The binder, a nanobody, covers a surface of a NIPSNAP domain-containing protein from Burkholderiaceae where a helix lies beside a stretch of β-strand. This surface mixes small alanines and aromatic rings with charged and polar side chains.

Target sequence: MIIELRTYKLKVGALEQYVRLYREHGYALQSRALGEPLGWYTVDGGILSTVISLWRYDSHEDRAQKRANLAANQDWQAYLREVSPLFEAMNNQFLVPIQLGAEART

Starting binder sequence: QLQLVESGGGLVQAGGSLRLSCTASGSYFLMGWFRQGPGKEREFVAYISASDGSTYYADSVKGRFTISRDNAKNTLYLQMNSLKSEDTAVYYCAAEPLLTPFGLVWGKGTRVTVSS

Predicted starting complex, target first:
């Protein structure tokens, strides 16, 4: 199992428009293709106009295939064309869970 | 702005080797290869991370294929050894761009045919 942390920096003044477009046009398409995200956040203090999301995959191969399938969706591509002007930067990290308590059943 | 140009495909006998190349004209987070065999869906082959050089392989190619990068040329290689007929496919270079949410950018593909 792997976790992907995605950090999107939006241009000044673009955060509200990005969130509206994602809610209305992006979230359902992305969640259907990738599964529901573990979390989706804005930064309340620190680096302004920033959105953070967390995604779970069974493996790097699972992620690669799911994201390729999402990229082939024409409605997703149309959504991306609307939001792409709003982005300033993007950063991704791959994480692995650390077990801290009683052993997981699976 | 990110463009990918593949080369190195061809005809090779089973058990042989072939090296694919892909030159990128921009910045990326991950870069690698997918393939599409006759009558099959496109499948992941391998990725390499731009940040730390970590490599990831599909189970079907582990131990036979090696992904690598030439930093000076911004060029990605796939060394394919011990080729089998089931490796016959169009191989696509793919990249996840560093600075946009687009997910994947594709090259046009290069054909690899493995004959008996």
């Amino acid at each position: 199992m792997i976790i992907e942390l995605r950090t999107y920096k939006l241009k000044v003044g673009a955060l509200e428009q990005y969130v509206r477009l994602y809610r209305e046009h992006g979230y359902a398409l992305q969640s259907r293709a990738l599964g529901e995200p573990l979390g989706w956040y804005t930064v309340d203090g620190g680096i302004l106009s920033t959105v953070i999301s967390l995604w779970r995959y069974d493996s790097h191969e699972d992620r690669a295939q799911k994201r390729a399938n999402l990229a082939a969706n024409q409605d997703w591509q149309a959504y991306l064309r609307e939001v792409s002007p709003l982005f300033e930067a993007m950063n991704n990290q791959f994480l692995v869970p650390i077990q801290l308590g009683a052993e997981a059943r699976t | 702005q990110l463009q990918l140009v593949e080369s190195g495909g061809g005809l090779v006998q089973a058990g042989g080797s072939l090296r694919l190349s892909c030159t990128a004209s921009g910045s990326y987070f991950l870069m690698g290869w997918f393939r599409q065999g006759p009558g099959k869906e496109r499948e992941f082959v391998a990725y390499i991370s731009a940040s730390d050089g970590s490599t990831y392989y599909a189970d079907s190619v582990k131990g036979r294929f090696t992904i690598s990068r030439d930093n000076a040329k911004n060029t990605l290689y796939l060394q394919m050894n011990s080729l089998k007929s089931e490796d016959t496919a169009v191989y696509y270079c793919a990249a996840e761009p560093l600075l946009t949410p687009f997910g994947l950018v594709w090259g046009k593909g290069t054909r690899v045919t493995v004959s008996s």

Residues are numbered sequentially along each chain, not by an antibody scheme. The structures, and every verdict on whether a mutation strengthens, weakens or maintains binding, are computed rather than measured. Each design is made from and compared with the parent, meaning the best binder up to that point.

The first design, Y47F, removes the hydroxyl from binder Tyr47, which rests against Ala64 on the target helix. The variant is predicted to bind the target less well. Phe47 still meets Ala64, so the contacts do not explain the loss, though the comparison suggests that the hydroxyl is useful.

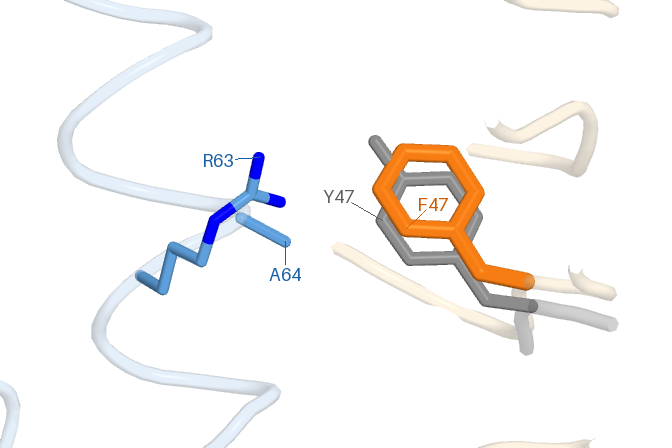
Y47F beside target Arg63 and Ala64, with the old side chain in gray, the new one in orange and target residues in blue. In every panel, a dashed line is a polar contact in that particular model; the text goes by what most predictions agree on, which may be fewer bonds.

Y56L puts a branched aliphatic side chain in place of binder Tyr56, which lies against target His60. The prediction flags it as looser than the parent. Leu56 reaches target His60 and Phe94, but the binder shifts, and its Phe34, Arg42 and Phe44 lose contacts along the helix. That disturbance may outweigh the added packing.

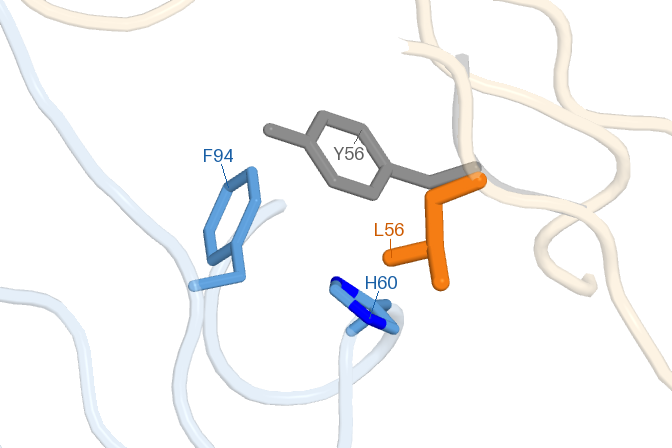
Y56L near target His60 and Phe94, with the old binder laid onto the new pose.

Binder Glu96 forms a salt bridge with target Arg63 but also sits near the like charge of target Glu4; E96W replaces it with a large neutral ring. Carrying E96W, the modelled complex appears far less stable than the parent. No reliable pose emerges, and either the lost charge or the added bulk could be responsible.

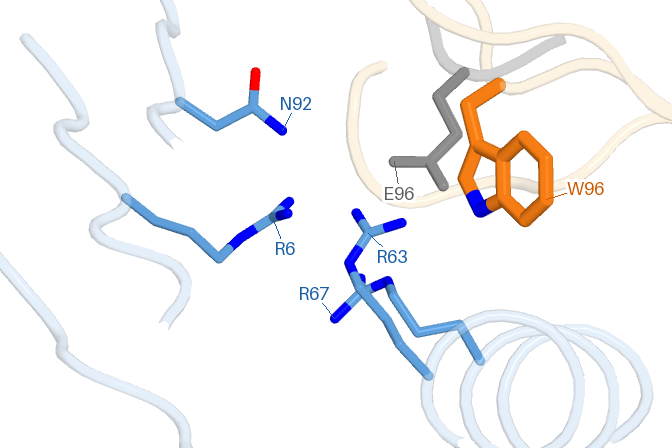
E96W among target Arg6, Arg63, Arg67 and Asn92.

Y56T exchanges the binder ring that touches target His60 for a small hydroxyl-bearing side chain. This variant is expected to bind much more weakly. Its placement on the target is uncertain, but threonine is plausibly too short to supply the ring's packing.

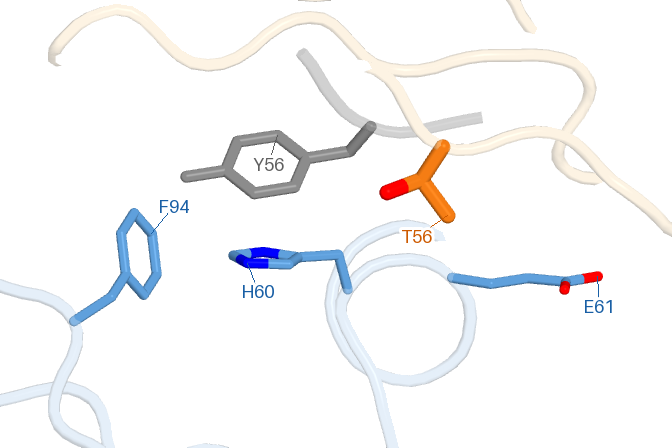
Y56T with target His60, Glu61 and Phe94.

E96D keeps the binder's charge opposite target Arg63 and shortens the side chain by one methylene. It is flagged in the computation as far looser than the parent. The binder finds no convincing position, which suggests that the carboxylate needs glutamate's reach.

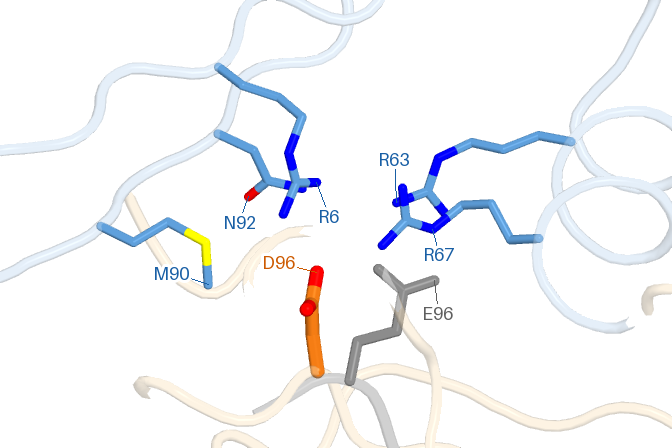
E96D with target Arg6, Arg63, Arg67, Met90 and Asn92.

Y47R introduces a long cationic side chain where binder Tyr47 meets target Ala64. With this mutation, the predicted complex is much less stable than the parent. Its geometry is unresolved; losing the ring is a likely cost, perhaps compounded by repulsion from target Arg63.

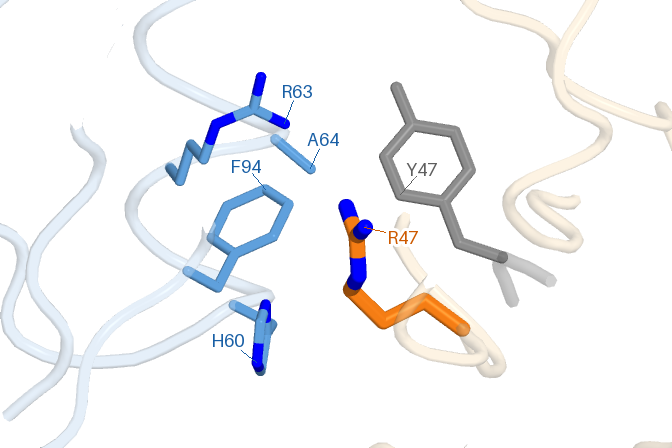
Y47R near target His60, Arg63, Ala64 and Phe94.

Y56N offers target His60 a small amide in place of the binder's tyrosine. The variant is predicted to bind far worse. It yields no trustworthy pose and, like threonine, suggests that polarity cannot stand in for a broad aromatic face.

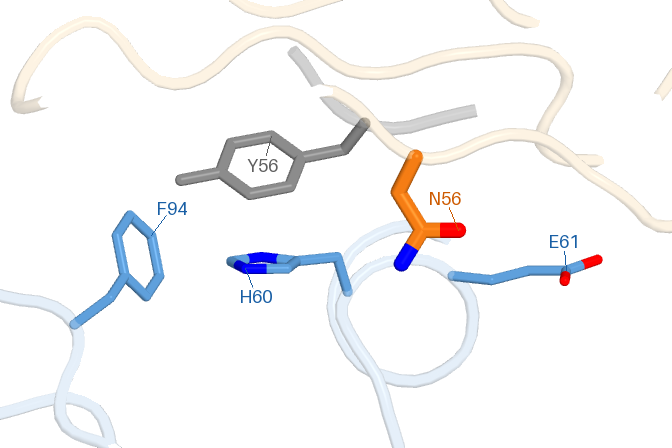
Y56N beside target His60, Glu61 and Phe94.

F29V trims binder Phe29, which lies on target strand residues Asn92 and Phe94. The prediction marks it as tighter, and it becomes the parent. Val29 settles against target Met90 instead, while binder Leu99 gains a contact with target Ala89. An aliphatic side chain may let this loop seat more comfortably than the rigid ring does.

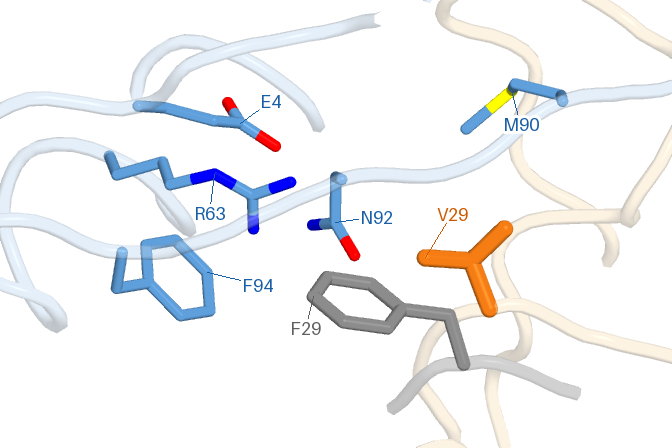
F29V with target Glu4, Arg63, Met90, Asn92 and Phe94.

Y56L is next made in the F29V parent, where binder Tyr56 touches both His60 and Phe94 of the target. The computed complex appears far less stable than that parent. Leucine keeps both neighbours, but the binder moves: its Glu96 gains a salt bridge to target Arg6, while its Phe34, Phe44 and Tyr47 leave the helix alanines. The tyrosine probably helps set the binder's orientation.

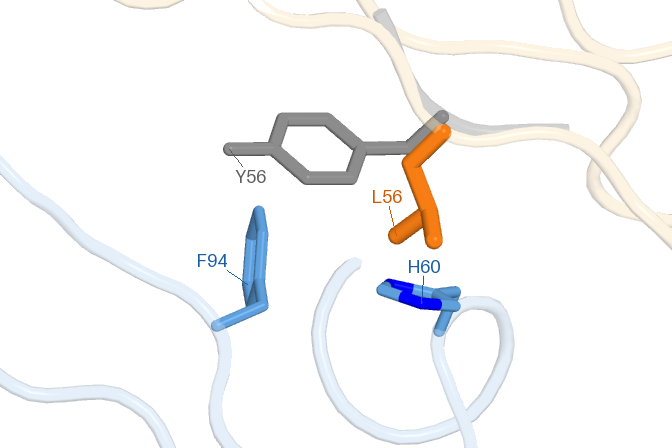
Y56L at target His60 and Phe94, with the old binder superimposed on the new pose.

G103L adds a side chain to binder Gly103, which makes a backbone hydrogen bond to target Arg67. The variant is expected to bind less well. Leu103 only grazes target Leu80, and binder Leu99 and Phe102 lose some packing, so the loop may depend on glycine's small size or flexibility.

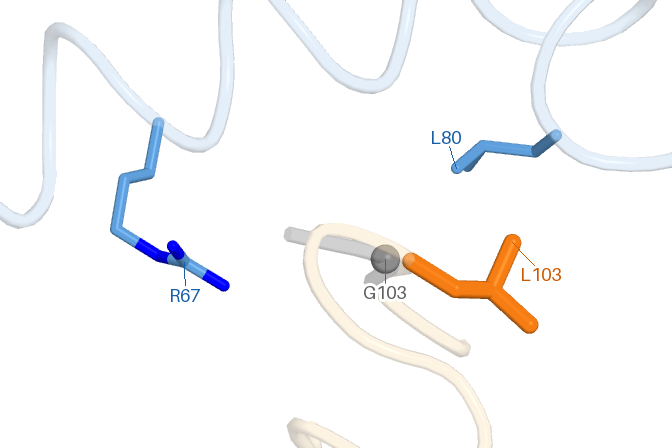
G103L with target Arg67 and Leu80.

Y47T shrinks binder Tyr47, which in this parent hydrogen-bonds to target His60 and lies against both it and Ala64. The mutation is flagged as far looser in the prediction. No dependable pose results; presumably a hydroxyl so close to the backbone cannot replace one carried on a ring.

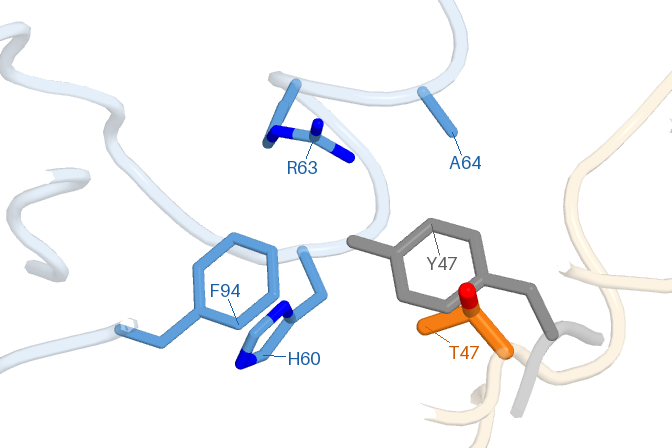
Y47T beside target His60, Arg63, Ala64 and Phe94.

E96Q neutralizes binder Glu96, now salt-bridged to target Arg63 and Arg67. Carrying the amide, the modelled complex appears much less stable than the parent. The binder can no longer be placed with confidence. Because glutamine nearly matches glutamate in shape, the result points to the charge itself.

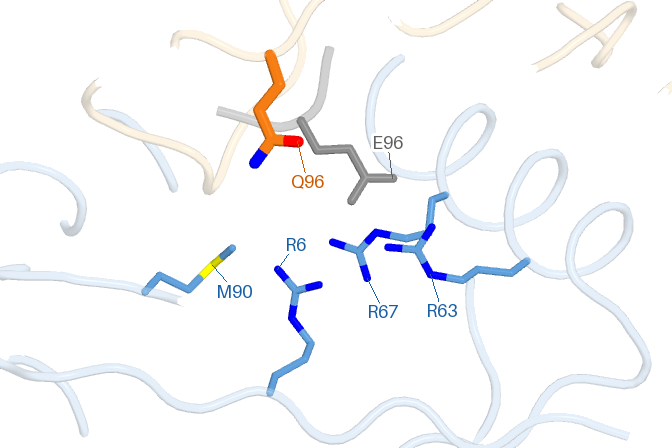
E96Q among target Arg6, Arg63, Arg67 and Met90.

S49Q lengthens binder Ser49, which has no consistent contact with the target. The variant is predicted to bind better and is carried forward with F29V. Gln49 hydrogen-bonds to the backbone and side chain of target Asn92 and leans on Phe94, although binder Tyr47 leaves target Ala64. The longer amide apparently spans a gap to the strand that serine cannot.

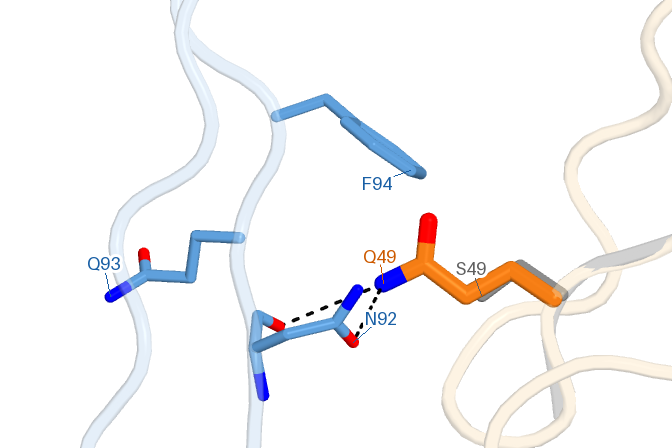
S49Q with target Asn92, Gln93 and Phe94.

F102Y adds a hydroxyl to binder Phe102, which sits among target Arg6, Tyr8, Gln30, Leu34, Trp55, Arg67 and Trp76 and makes backbone hydrogen bonds to Arg67 and Trp76. The prediction finds it indistinguishable from the parent, which is retained. Tyr102 keeps the packing and hydrogen-bonds to Arg6, Tyr8 and Trp55 instead. These bonds may merely repay the lost backbone bonds and the cost of burying a hydroxyl.

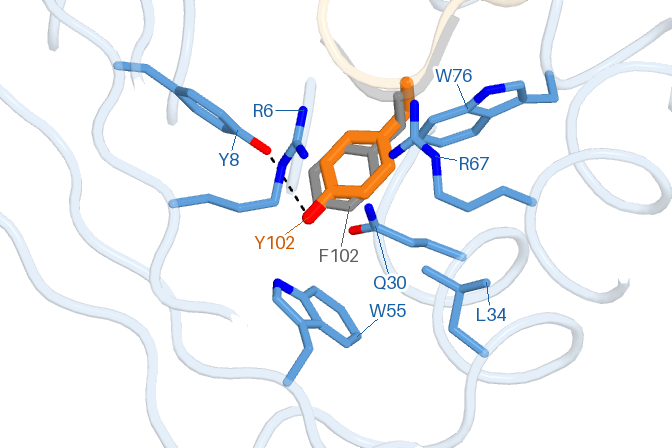
F102Y among target Arg6, Tyr8, Gln30, Leu34, Trp55, Arg67 and Trp76.

Y56K places a flexible cation where binder Tyr56 contacts target His60 and Phe94. With lysine there, the computed complex appears far less stable than the parent. Lys56 retains only His60, and the hydrogen bonds from binder Tyr47 to target Arg63 and from binder Phe102 to target Trp76 disappear. Removing this ring again seems to unsettle the wider interface.

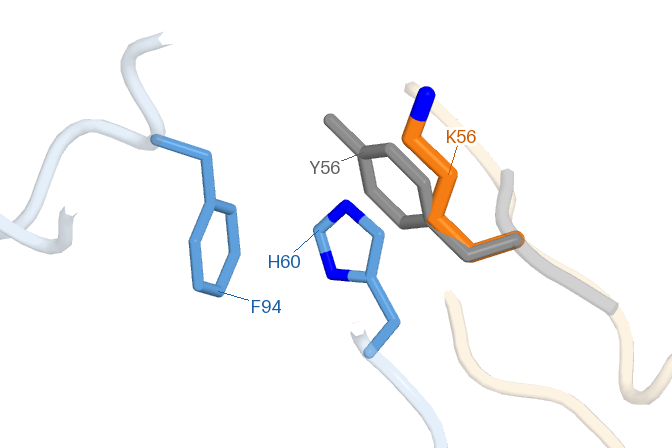
Y56K beside target His60 and Phe94.

V29M extends binder Val29, which touches target Met90. The variant is expected to bind about equally, so valine stays. Met29 spreads over target Met90, Asn91 and Asn92, and binder Pro101 also reaches Met90. An aliphatic contact with Met90 seems sufficient, with little to gain from extra length.

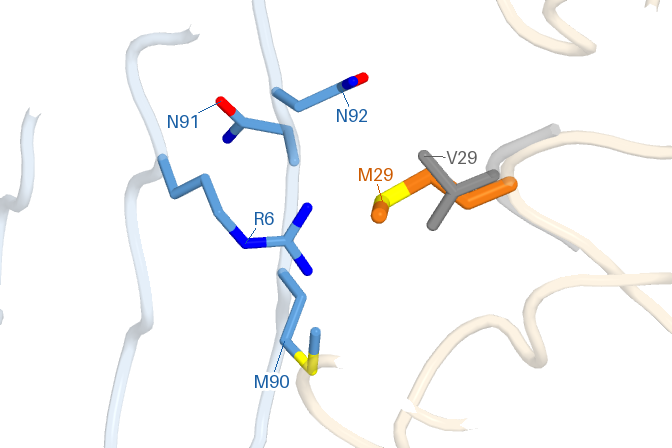
V29M with target Arg6, Met90, Asn91 and Asn92.

F102L substitutes leucine for the binder ring lodged among target Tyr8, Trp55, Trp76 and their neighbours. It registers in the prediction as level with the parent and is not kept. Leu102 only brushes target Gln77, Leu80 and Ser84, while binder Tyr47 gains packing on target Ala64 and Phe94. Despite its extensive contacts, the ring at 102 may contribute little overall.

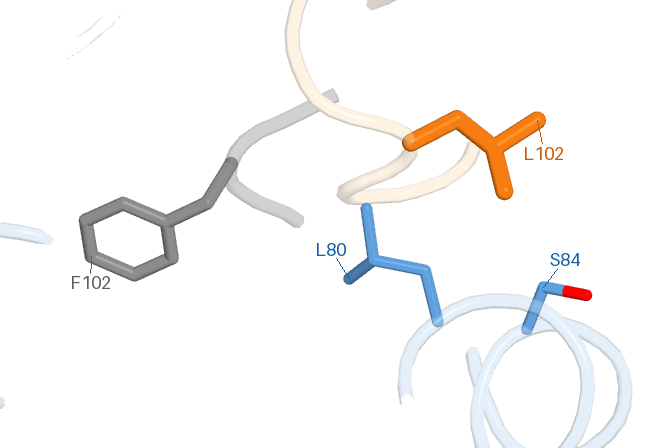
F102L near target Leu80 and Ser84, with the old binder laid onto the new pose.

F102G removes the binder side chain from that same target pocket altogether. Carrying F102G, the modelled complex appears more stable, and this design becomes the parent. Gly102 keeps the backbone hydrogen bond to target Trp76, binder Pro101 gains target Met90, and binder Glu96 trades its salt bridge with target Arg67 for one with Arg6. Since leucine also vacates the pocket without benefit, the gain may come from glycine's backbone freedom.

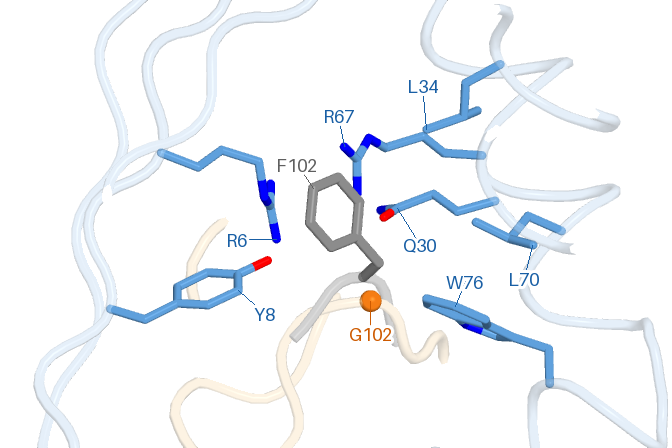
F102G with target Arg6, Tyr8, Gln30, Leu34, Arg67, Leu70 and Trp76.

E96Y puts a phenol ring where binder Glu96 pairs with target Arg6 and Arg63. The variant is predicted to bind far worse. Tyr96 makes only glancing contact with target Arg63, Ala64 and Arg67, and a new contact between binder Leu104 and target Ala71 apparently cannot offset the lost salt bridges.

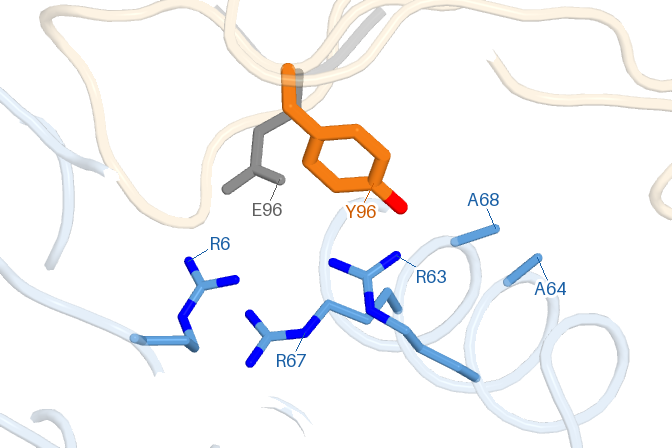
E96Y near target Arg6, Arg63, Ala64, Arg67 and Ala68.

The highest-ranked design in the series is F29V/S49Q/F102G. It is predicted to bind far better than the starting binder, and its interface is modelled with confidence.

Final binder sequence: QLQLVESGGGLVQAGGSLRLSCTASGSYVLMGWFRQGPGKEREFVAYIQASDGSTYYADSVKGRFTISRDNAKNTLYLQMNSLKSEDTAVYYCAAEPLLTPGGLVWGKGTRVTVSS

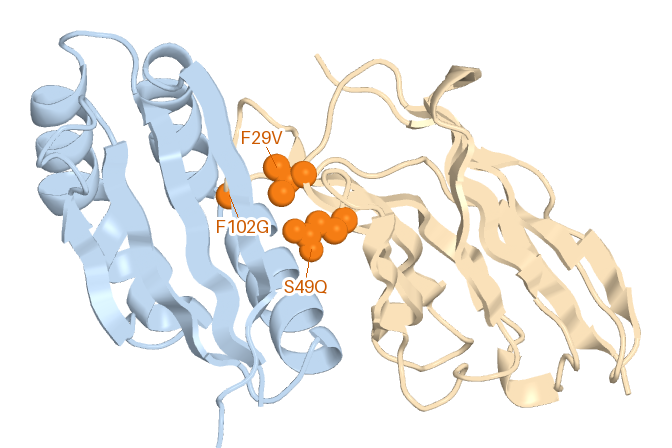
The whole final complex, with the target in pale blue, the binder in pale orange and the side chains that differ from the start as orange spheres.

Against this target, the predictions favor a binder anchored by Glu96, Tyr47 and Tyr56. Position 96 calls for both the negative charge and the length of glutamate, which pairs with target Arg6 and Arg63; shorter, neutral and aromatic replacements all rank far lower. Position 47 is best as tyrosine, whose ring lies on target His60 and Phe94 while it hydrogen-bonds to His60 and Arg63. Position 56 favors tyrosine against the same target rings, over the aliphatic, small polar and cationic alternatives tried.

Along the target strand, the predictions prefer valine or methionine to phenylalanine at binder position 29, next to target Met90, and glutamine to serine at 49, within hydrogen-bonding reach of target Asn92. In the binder's long loop they favor glycine at 102 and 103, so bulk there is best avoided even when it fills a pocket. Binder Leu30, Phe34, Phe44, Thr100, Pro101 and Leu104 complete the modelled packing, but their preferences remain untested.